# Shaping a nanobody against a blue copper domain protein

The site on this blue (type 1) copper domain-containing protein, from a Marinimicrobia bacterium, posed a problem of mixed chemistry. It consisted mostly of loops, with acidic and small polar residues among aromatic and aliphatic ones. A binder to such a surface has to cover the nonpolar groups without stranding the polar ones, which lose their water on burial.

Target sequence: MISHLEFKLKIFFYFLLIFLFSCDNDDNNDYINSDFIVNVGSYYYNPQHLEIELGQSVRWINSSGFHDVEITSGPISFYLDACSGSCVIGAYTFNQLGTYNYICSISNHAQQGMIGSITVVENIDN

Starting nanobody (VHH): DVQLVESGGGLVQPGGSLRLSCAASESISKFHHMAWYRQGPGEQRELVAVILRSGGTYYADSVKGRFTISRDNAKNMVYLLMSNLRPEDTAVYYCNRSDDGPWGQGTQVTVSS

Nothing was measured in a lab: the structures were predicted, and each effect was judged from how the model rated the interface.

Numbering runs sequentially along each chain and follows no antibody scheme. Every substitution was made in the binder, and each design was built from and compared with the current lead. The first lead was the starting nanobody, which could not be placed on the target with confidence.

## 1. His32 to Leu

Leucine replaced His32 in CDR1, a residue with no established target partner. The design was predicted to bind worse. Its placement stayed uncertain, so no contact explained the loss.

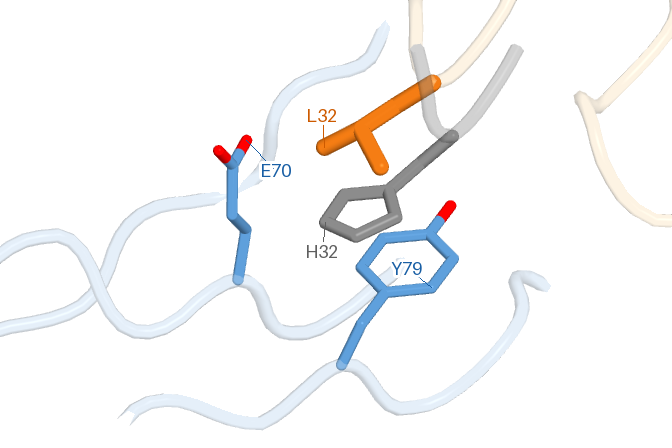
His32 to Leu, with the old side chain in gray, the new one in orange, and target Glu70 and Tyr79 in blue. Dashes in these pictures mark polar contacts in a single prediction; the text goes by what most predictions agree on, which may be fewer bonds.

## 2. Tyr58 to Leu

In CDR2, Tyr58, whose contacts were likewise unknown, became leucine. This design underperformed in silico. Losing the broad aromatic ring may have mattered, but there was no reliable complex in which to check.

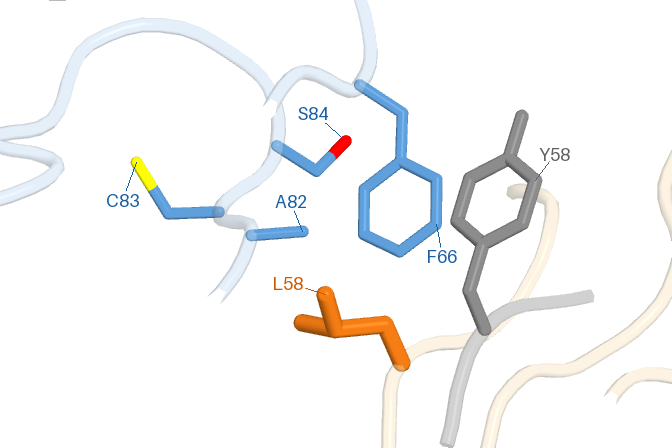
Tyr58 to Leu, shown with target Phe66, Ala82, Cys83 and Ser84.

## 3. His32 to Arg

His32, still without known partners, was exchanged for the longer, positively charged arginine. The substitution was expected to hurt. Adding a positive charge was not enough to settle the nanobody on this acidic target.

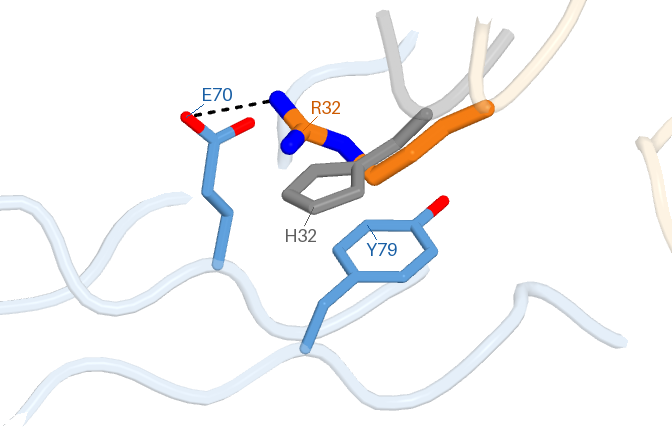
His32 to Arg, with target Glu70 and Tyr79.

## 4. Asp100 to Thr

Asp100 in CDR3 had no defined contacts and was changed to neutral threonine. Predicted binding stayed about the same, and the lead was kept. Thr100 only grazed target Gln111, probably too lightly to matter.

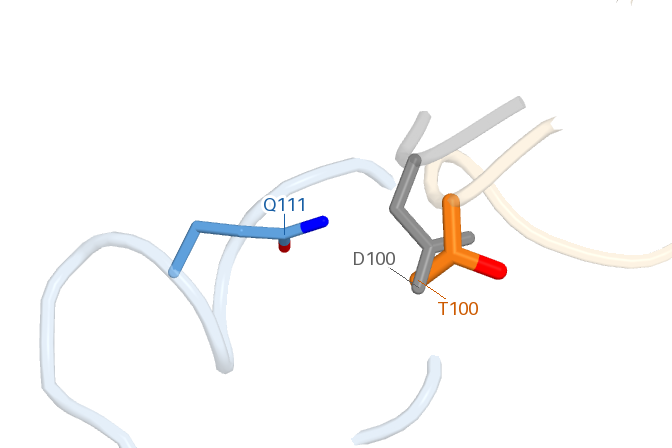
Asp100 to Thr, beside target Gln111.

## 5. Asp100 to Leu

The same aspartate was replaced with leucine, which was predicted to impair binding. No dependable arrangement emerged. Since threonine had removed the charge without penalty, leucine's bulk or lack of polarity was the likelier cause.

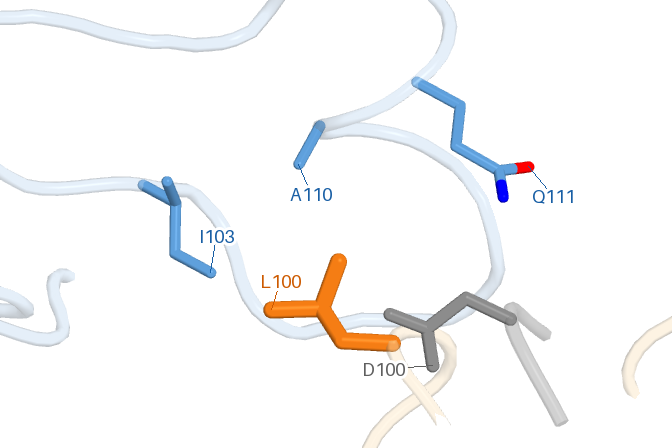
Asp100 to Leu, with target Ile103, Ala110 and Gln111.

## 6. Ser29 to Ile and Leu52 to Gln

This design combined Ser29 to Ile in CDR1 with Leu52 to Gln in CDR2; neither original residue had known contacts. Together they underperformed in silico. The complex remained uncertain, and this result alone could not assign blame to either.

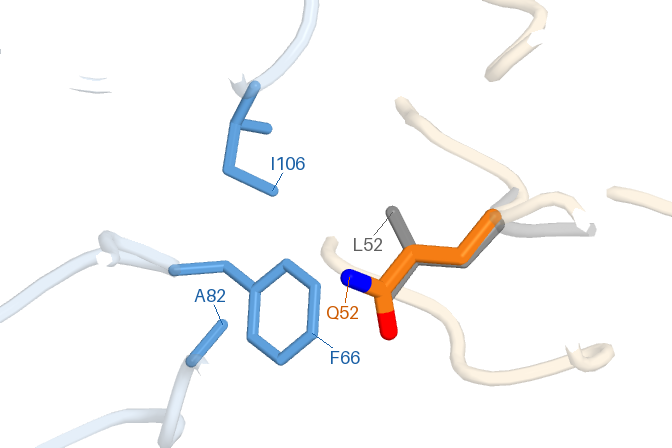
Leu52 to Gln, with the old binder laid onto the new pose and target Phe66, Ala82 and Ile106 drawn.

## 7. Asp99 to Glu

Asp99 in CDR3, also without an assigned partner, became glutamate. The substitution was expected to make little difference and was not kept. Extending the same charge by a methylene group left the binding mode unresolved.

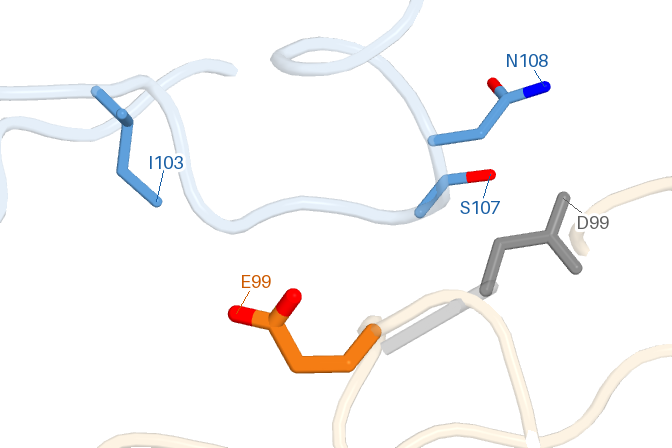
Asp99 to Glu, with target Ile103, Ser107 and Asn108.

## 8. His33 to Ser

Serine took the place of His33, a CDR1 residue whose role was not yet visible. The design was predicted to bind worse. A short side chain may have lacked the ring's reach, though the model offered no trustworthy contacts to support this.

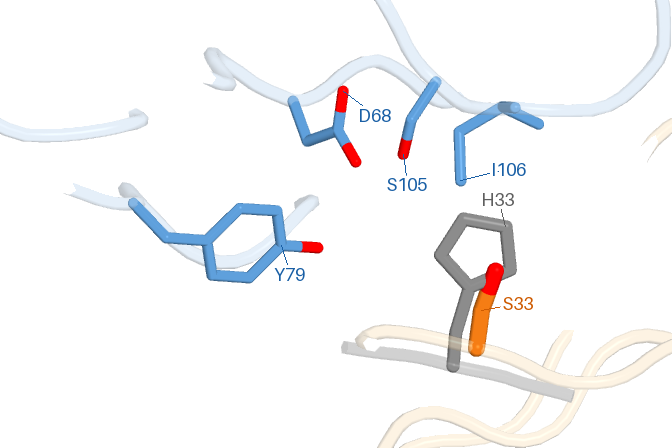
His33 to Ser, with target Asp68, Tyr79, Ser105 and Ile106.

## 9. Tyr58 to Lys and Asp100 to Asn

Tyr58 to Lys in CDR2 and Asp100 to Asn in CDR3 made the binder more positive, at positions with no defined partners. The pair was predicted to impair binding. The nanobody again failed to settle, and the two effects could not be separated.

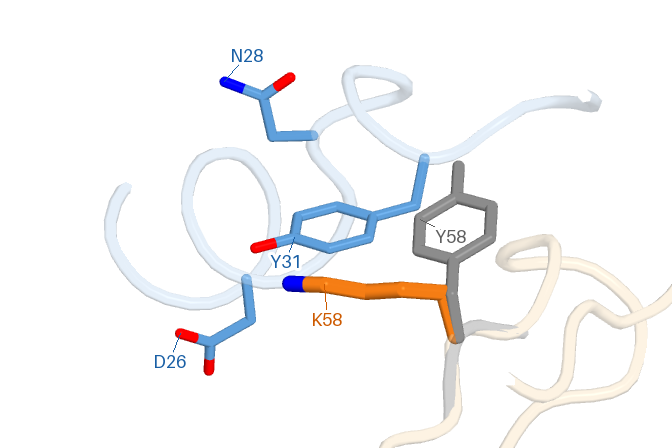
Tyr58 to Lys, with the old binder laid onto the new pose and target Asp26, Asn28 and Tyr31 drawn.

## 10. Leu52 to Gln

Leu52 in CDR2, with no established contacts, was now changed to glutamine on its own. The design was predicted to bind far better and became the current lead.

A well-defined complex appeared, in which Gln52 lay against target Asp81 and Ala82 and hydrogen-bonded to the Ala82 backbone. An amide can satisfy an exposed backbone group as leucine cannot, and this directional bond probably helped fix the orientation. In hindsight, Ser29 to Ile appeared to have cancelled this benefit in design 6.

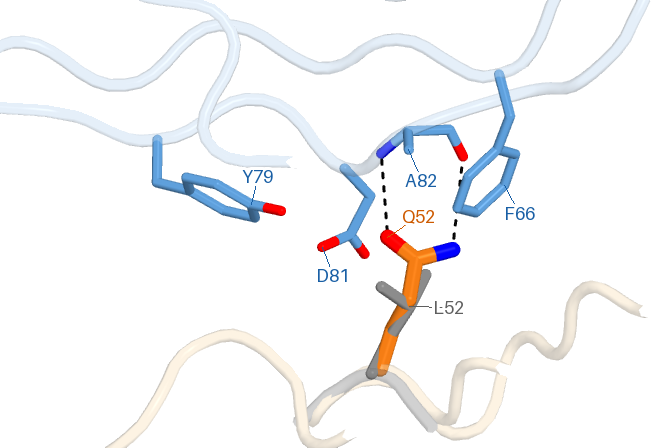
Leu52 to Gln, with target Phe66, Tyr79, Asp81 and Ala82.

## 11. Arg97 to Ala

Arg97, at the base of CDR3, made no consistent contact with the target and was trimmed to alanine. The design outperformed the current lead in silico and replaced it, carrying Gln52 and Ala97 forward.

Ala97 had no steady target partner either, but binder framework residue Leu47 now rested against target Ser107. The benefit was presumably indirect, with removal of a long charged side chain letting the surrounding surface seat differently.

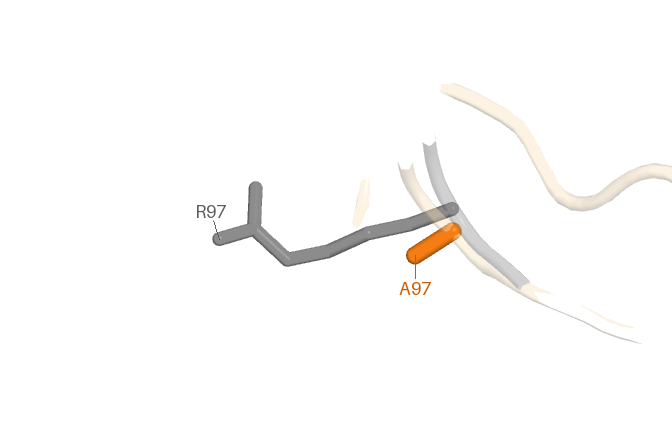
Arg97 to Ala, with no target residue near enough to be drawn.

## 12. Gln52 to Leu

In the current lead, Gln52 touched target Phe66, Asp81 and Ala82 and bonded to the Ala82 backbone. Returning it to leucine was expected to hurt severely.

Leu52 retained only the contact with Asp81. Binder His33 also lost its hydrogen bond to target Ser105 and its contact with Ile106, and simply leaned on Ser105 instead. Glutamine thus seemed both to anchor CDR2 and to keep CDR1 aligned with its partners.

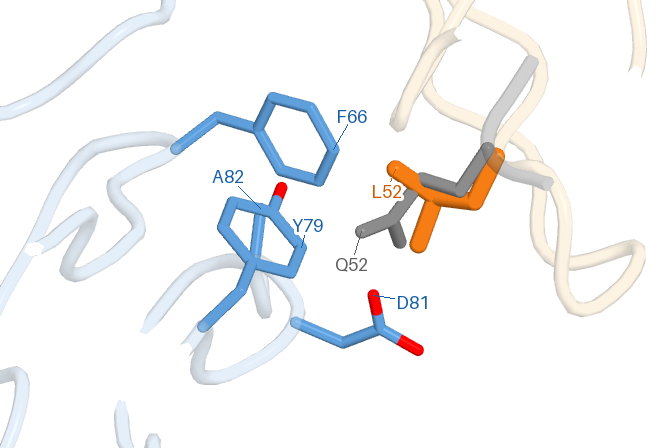
Gln52 to Leu, with target Phe66, Tyr79, Asp81 and Ala82.

## 13. His32 to Ile and Gln52 to Trp

His32, which lay against target Glu70 and Tyr79, became isoleucine, while Gln52, the partner of target Phe66, Asp81 and Ala82, became tryptophan. The design was predicted to bind far worse.

It could no longer be placed reliably. A bulky indole was unlikely to reproduce glutamine's backbone bond, and isoleucine lacked histidine's flat polar ring, but either substitution or both could have caused the loss.

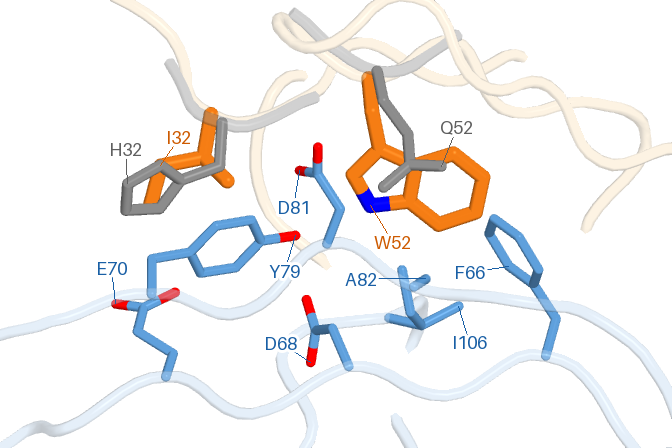
His32 to Ile and Gln52 to Trp, laid onto the earlier design's pose, with target residues including Phe66, Glu70, Tyr79, Asp81 and Ala82.

## 14. Ser54 to Asp

Ser54 in CDR2 hydrogen-bonded to target Asp81. Replacing it with aspartate was predicted to impair binding greatly.

The new carboxylate sat close to that of Asp81, so a favorable pairing had probably turned into repulsion. Binder His33 also lost its hydrogen bond to target Ser105, suggesting that the disturbance spread beyond CDR2.

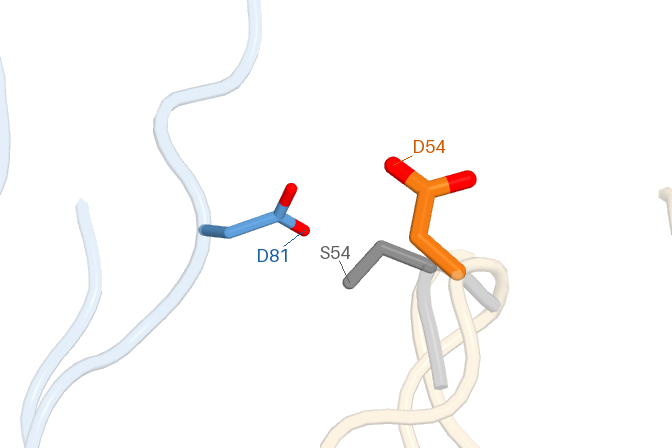
Ser54 to Asp, beside target Asp81.

## 15. His32 to Ala

Shortening His32 to alanine removed the ring that met target Glu70 and Tyr79. This design underperformed in silico by a wide margin. The binding mode became uncertain again, which suggested that a methyl group offered too little surface to hold CDR1 in place.

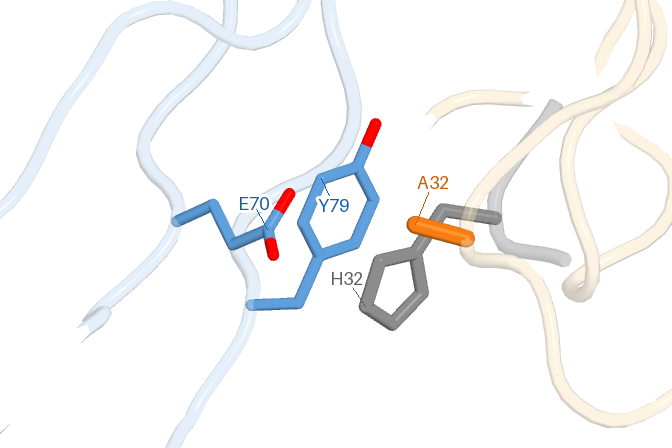
His32 to Ala, with target Glu70 and Tyr79.

## 16. His32 to Arg

Arginine was tried again at position 32, now in a lead where histidine contacted target Glu70 and Tyr79. The substitution was expected to hurt badly.

Arg32 kept both neighbors and even formed a salt bridge with Glu70. Elsewhere, however, binder Tyr37 parted from target Ser107, and binder Gln52 from target Asp81. Accommodating the longer side chain may have shifted the nanobody, at a cost the salt bridge did not repay.

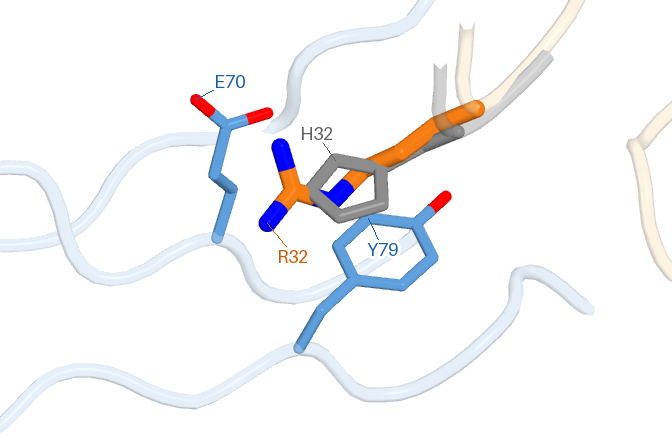
His32 to Arg, shown with target Glu70 and Tyr79.

## 17. Ser54 to Thr and Asp99 to Trp

Ser54, the hydrogen-bond partner of target Asp81, became threonine, and Asp99, which sat against target Ser107 and Asn108, became tryptophan. The design far outperformed the current lead in silico, and both substitutions were carried forward.

Thr54 preserved the hydrogen bond and added close packing against Asp81. Trp99 covered Ser107 and Asn108 and extended to target Gln111. Threonine's methyl group, the broad indole and the removal of a negative charge near an acidic site were all plausible contributors, but neither substitution was tested alone.

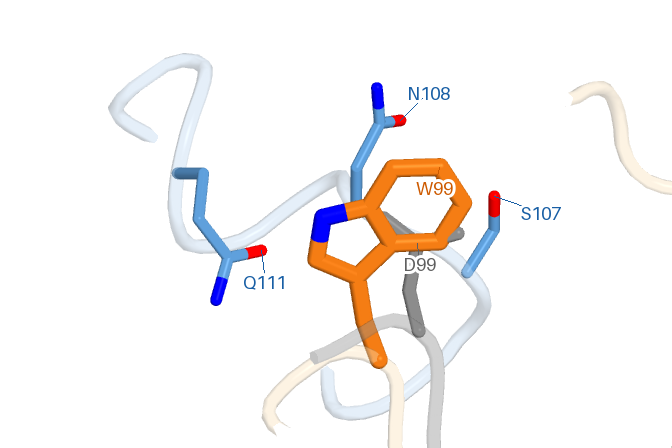
Asp99 to Trp, with target Ser107, Asn108 and Gln111.

## 18. His33 to Thr

His33 hydrogen-bonded to both the backbone and side chain of target Ser105 and nestled against Ile106. With threonine in its place, the design was predicted to bind much worse.

Thr33 only brushed target Tyr79 and Ile106. Although it carried a hydroxyl, it was probably too short to reach Ser105, in keeping with the earlier result for serine.

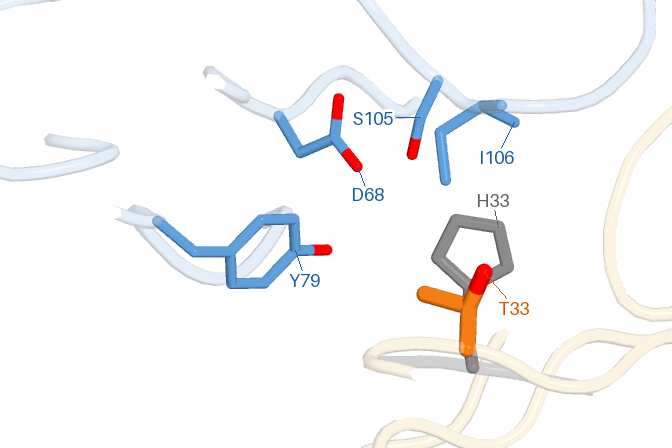
His33 to Thr, with target Asp68, Tyr79, Ser105 and Ile106.

## 19. His33 to Ile

The same histidine, partner to target Ser105 and Ile106, was changed to isoleucine. This was predicted to impair binding, though less severely than threonine.

Ile33 maintained contact with Ile106 but made no hydrogen bonds to Ser105. Nonpolar bulk seemed to replace only part of what histidine supplied.

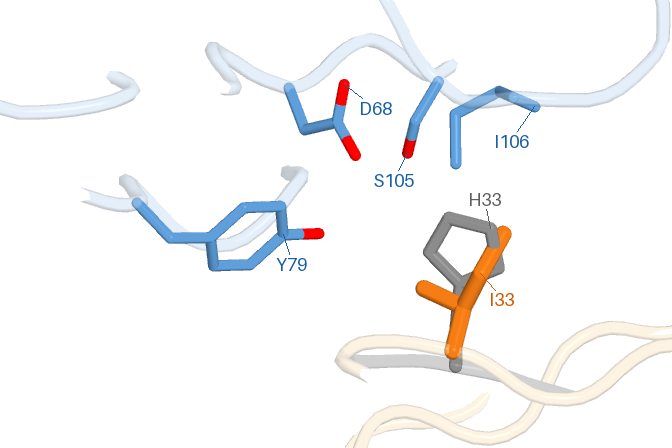
His33 to Ile, with target Asp68, Tyr79, Ser105 and Ile106.

## The resulting nanobody

Design 17 was the best overall, carrying Leu52 to Gln, Ser54 to Thr, Arg97 to Ala and Asp99 to Trp. It was predicted to bind far better than the starting nanobody, with a confidently modelled interface.

Final sequence: DVQLVESGGGLVQPGGSLRLSCAASESISKFHHMAWYRQGPGEQRELVAVIQRTGGTYYADSVKGRFTISRDNAKNMVYLLMSNLRPEDTAVYYCNASWDGPWGQGTQVTVSS

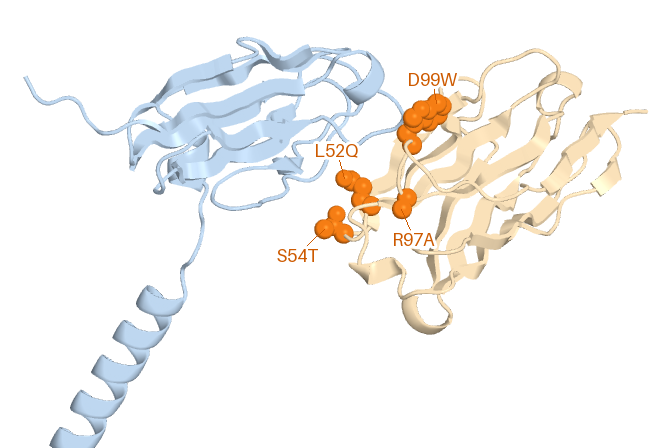
The whole final complex, with the target in pale blue, the binder in pale orange, and side chains that differ from the start as orange spheres.

## What this target wants from a binder

The predictions favored polar side chains of the right reach at the heart of the interface: glutamine at binder position 52 to bond with the target's Ala82 backbone, and histidine at 33 to engage target Ser105 and Ile106. At binder position 32, histidine against target Tyr79 was preferred to every replacement tried.

They also favored a small hydroxyl-bearing residue at 54 facing target Asp81, and alanine over arginine at 97. Tryptophan at 99, lying across target Ser107, Asn108 and Gln111, was favored in combination with Thr54. Around these positions, binder Val50 and Tyr58 covered target Phe66, framework Tyr37 and Leu47 met target Ser107, and binder Asp100 hydrogen-bonded to target Gln111. Positions 37, 47 and 50 were never varied, so their preferences remained open.

The predictions argued against a negative charge at 54, leucine at 52, and smaller or purely nonpolar replacements for either histidine. Leucine at 58 or 100 and isoleucine at 29 also looked unfavorable, though only in designs without a settled binding mode. Even a salt bridge to target Glu70 was disfavored when it came with lost contacts elsewhere.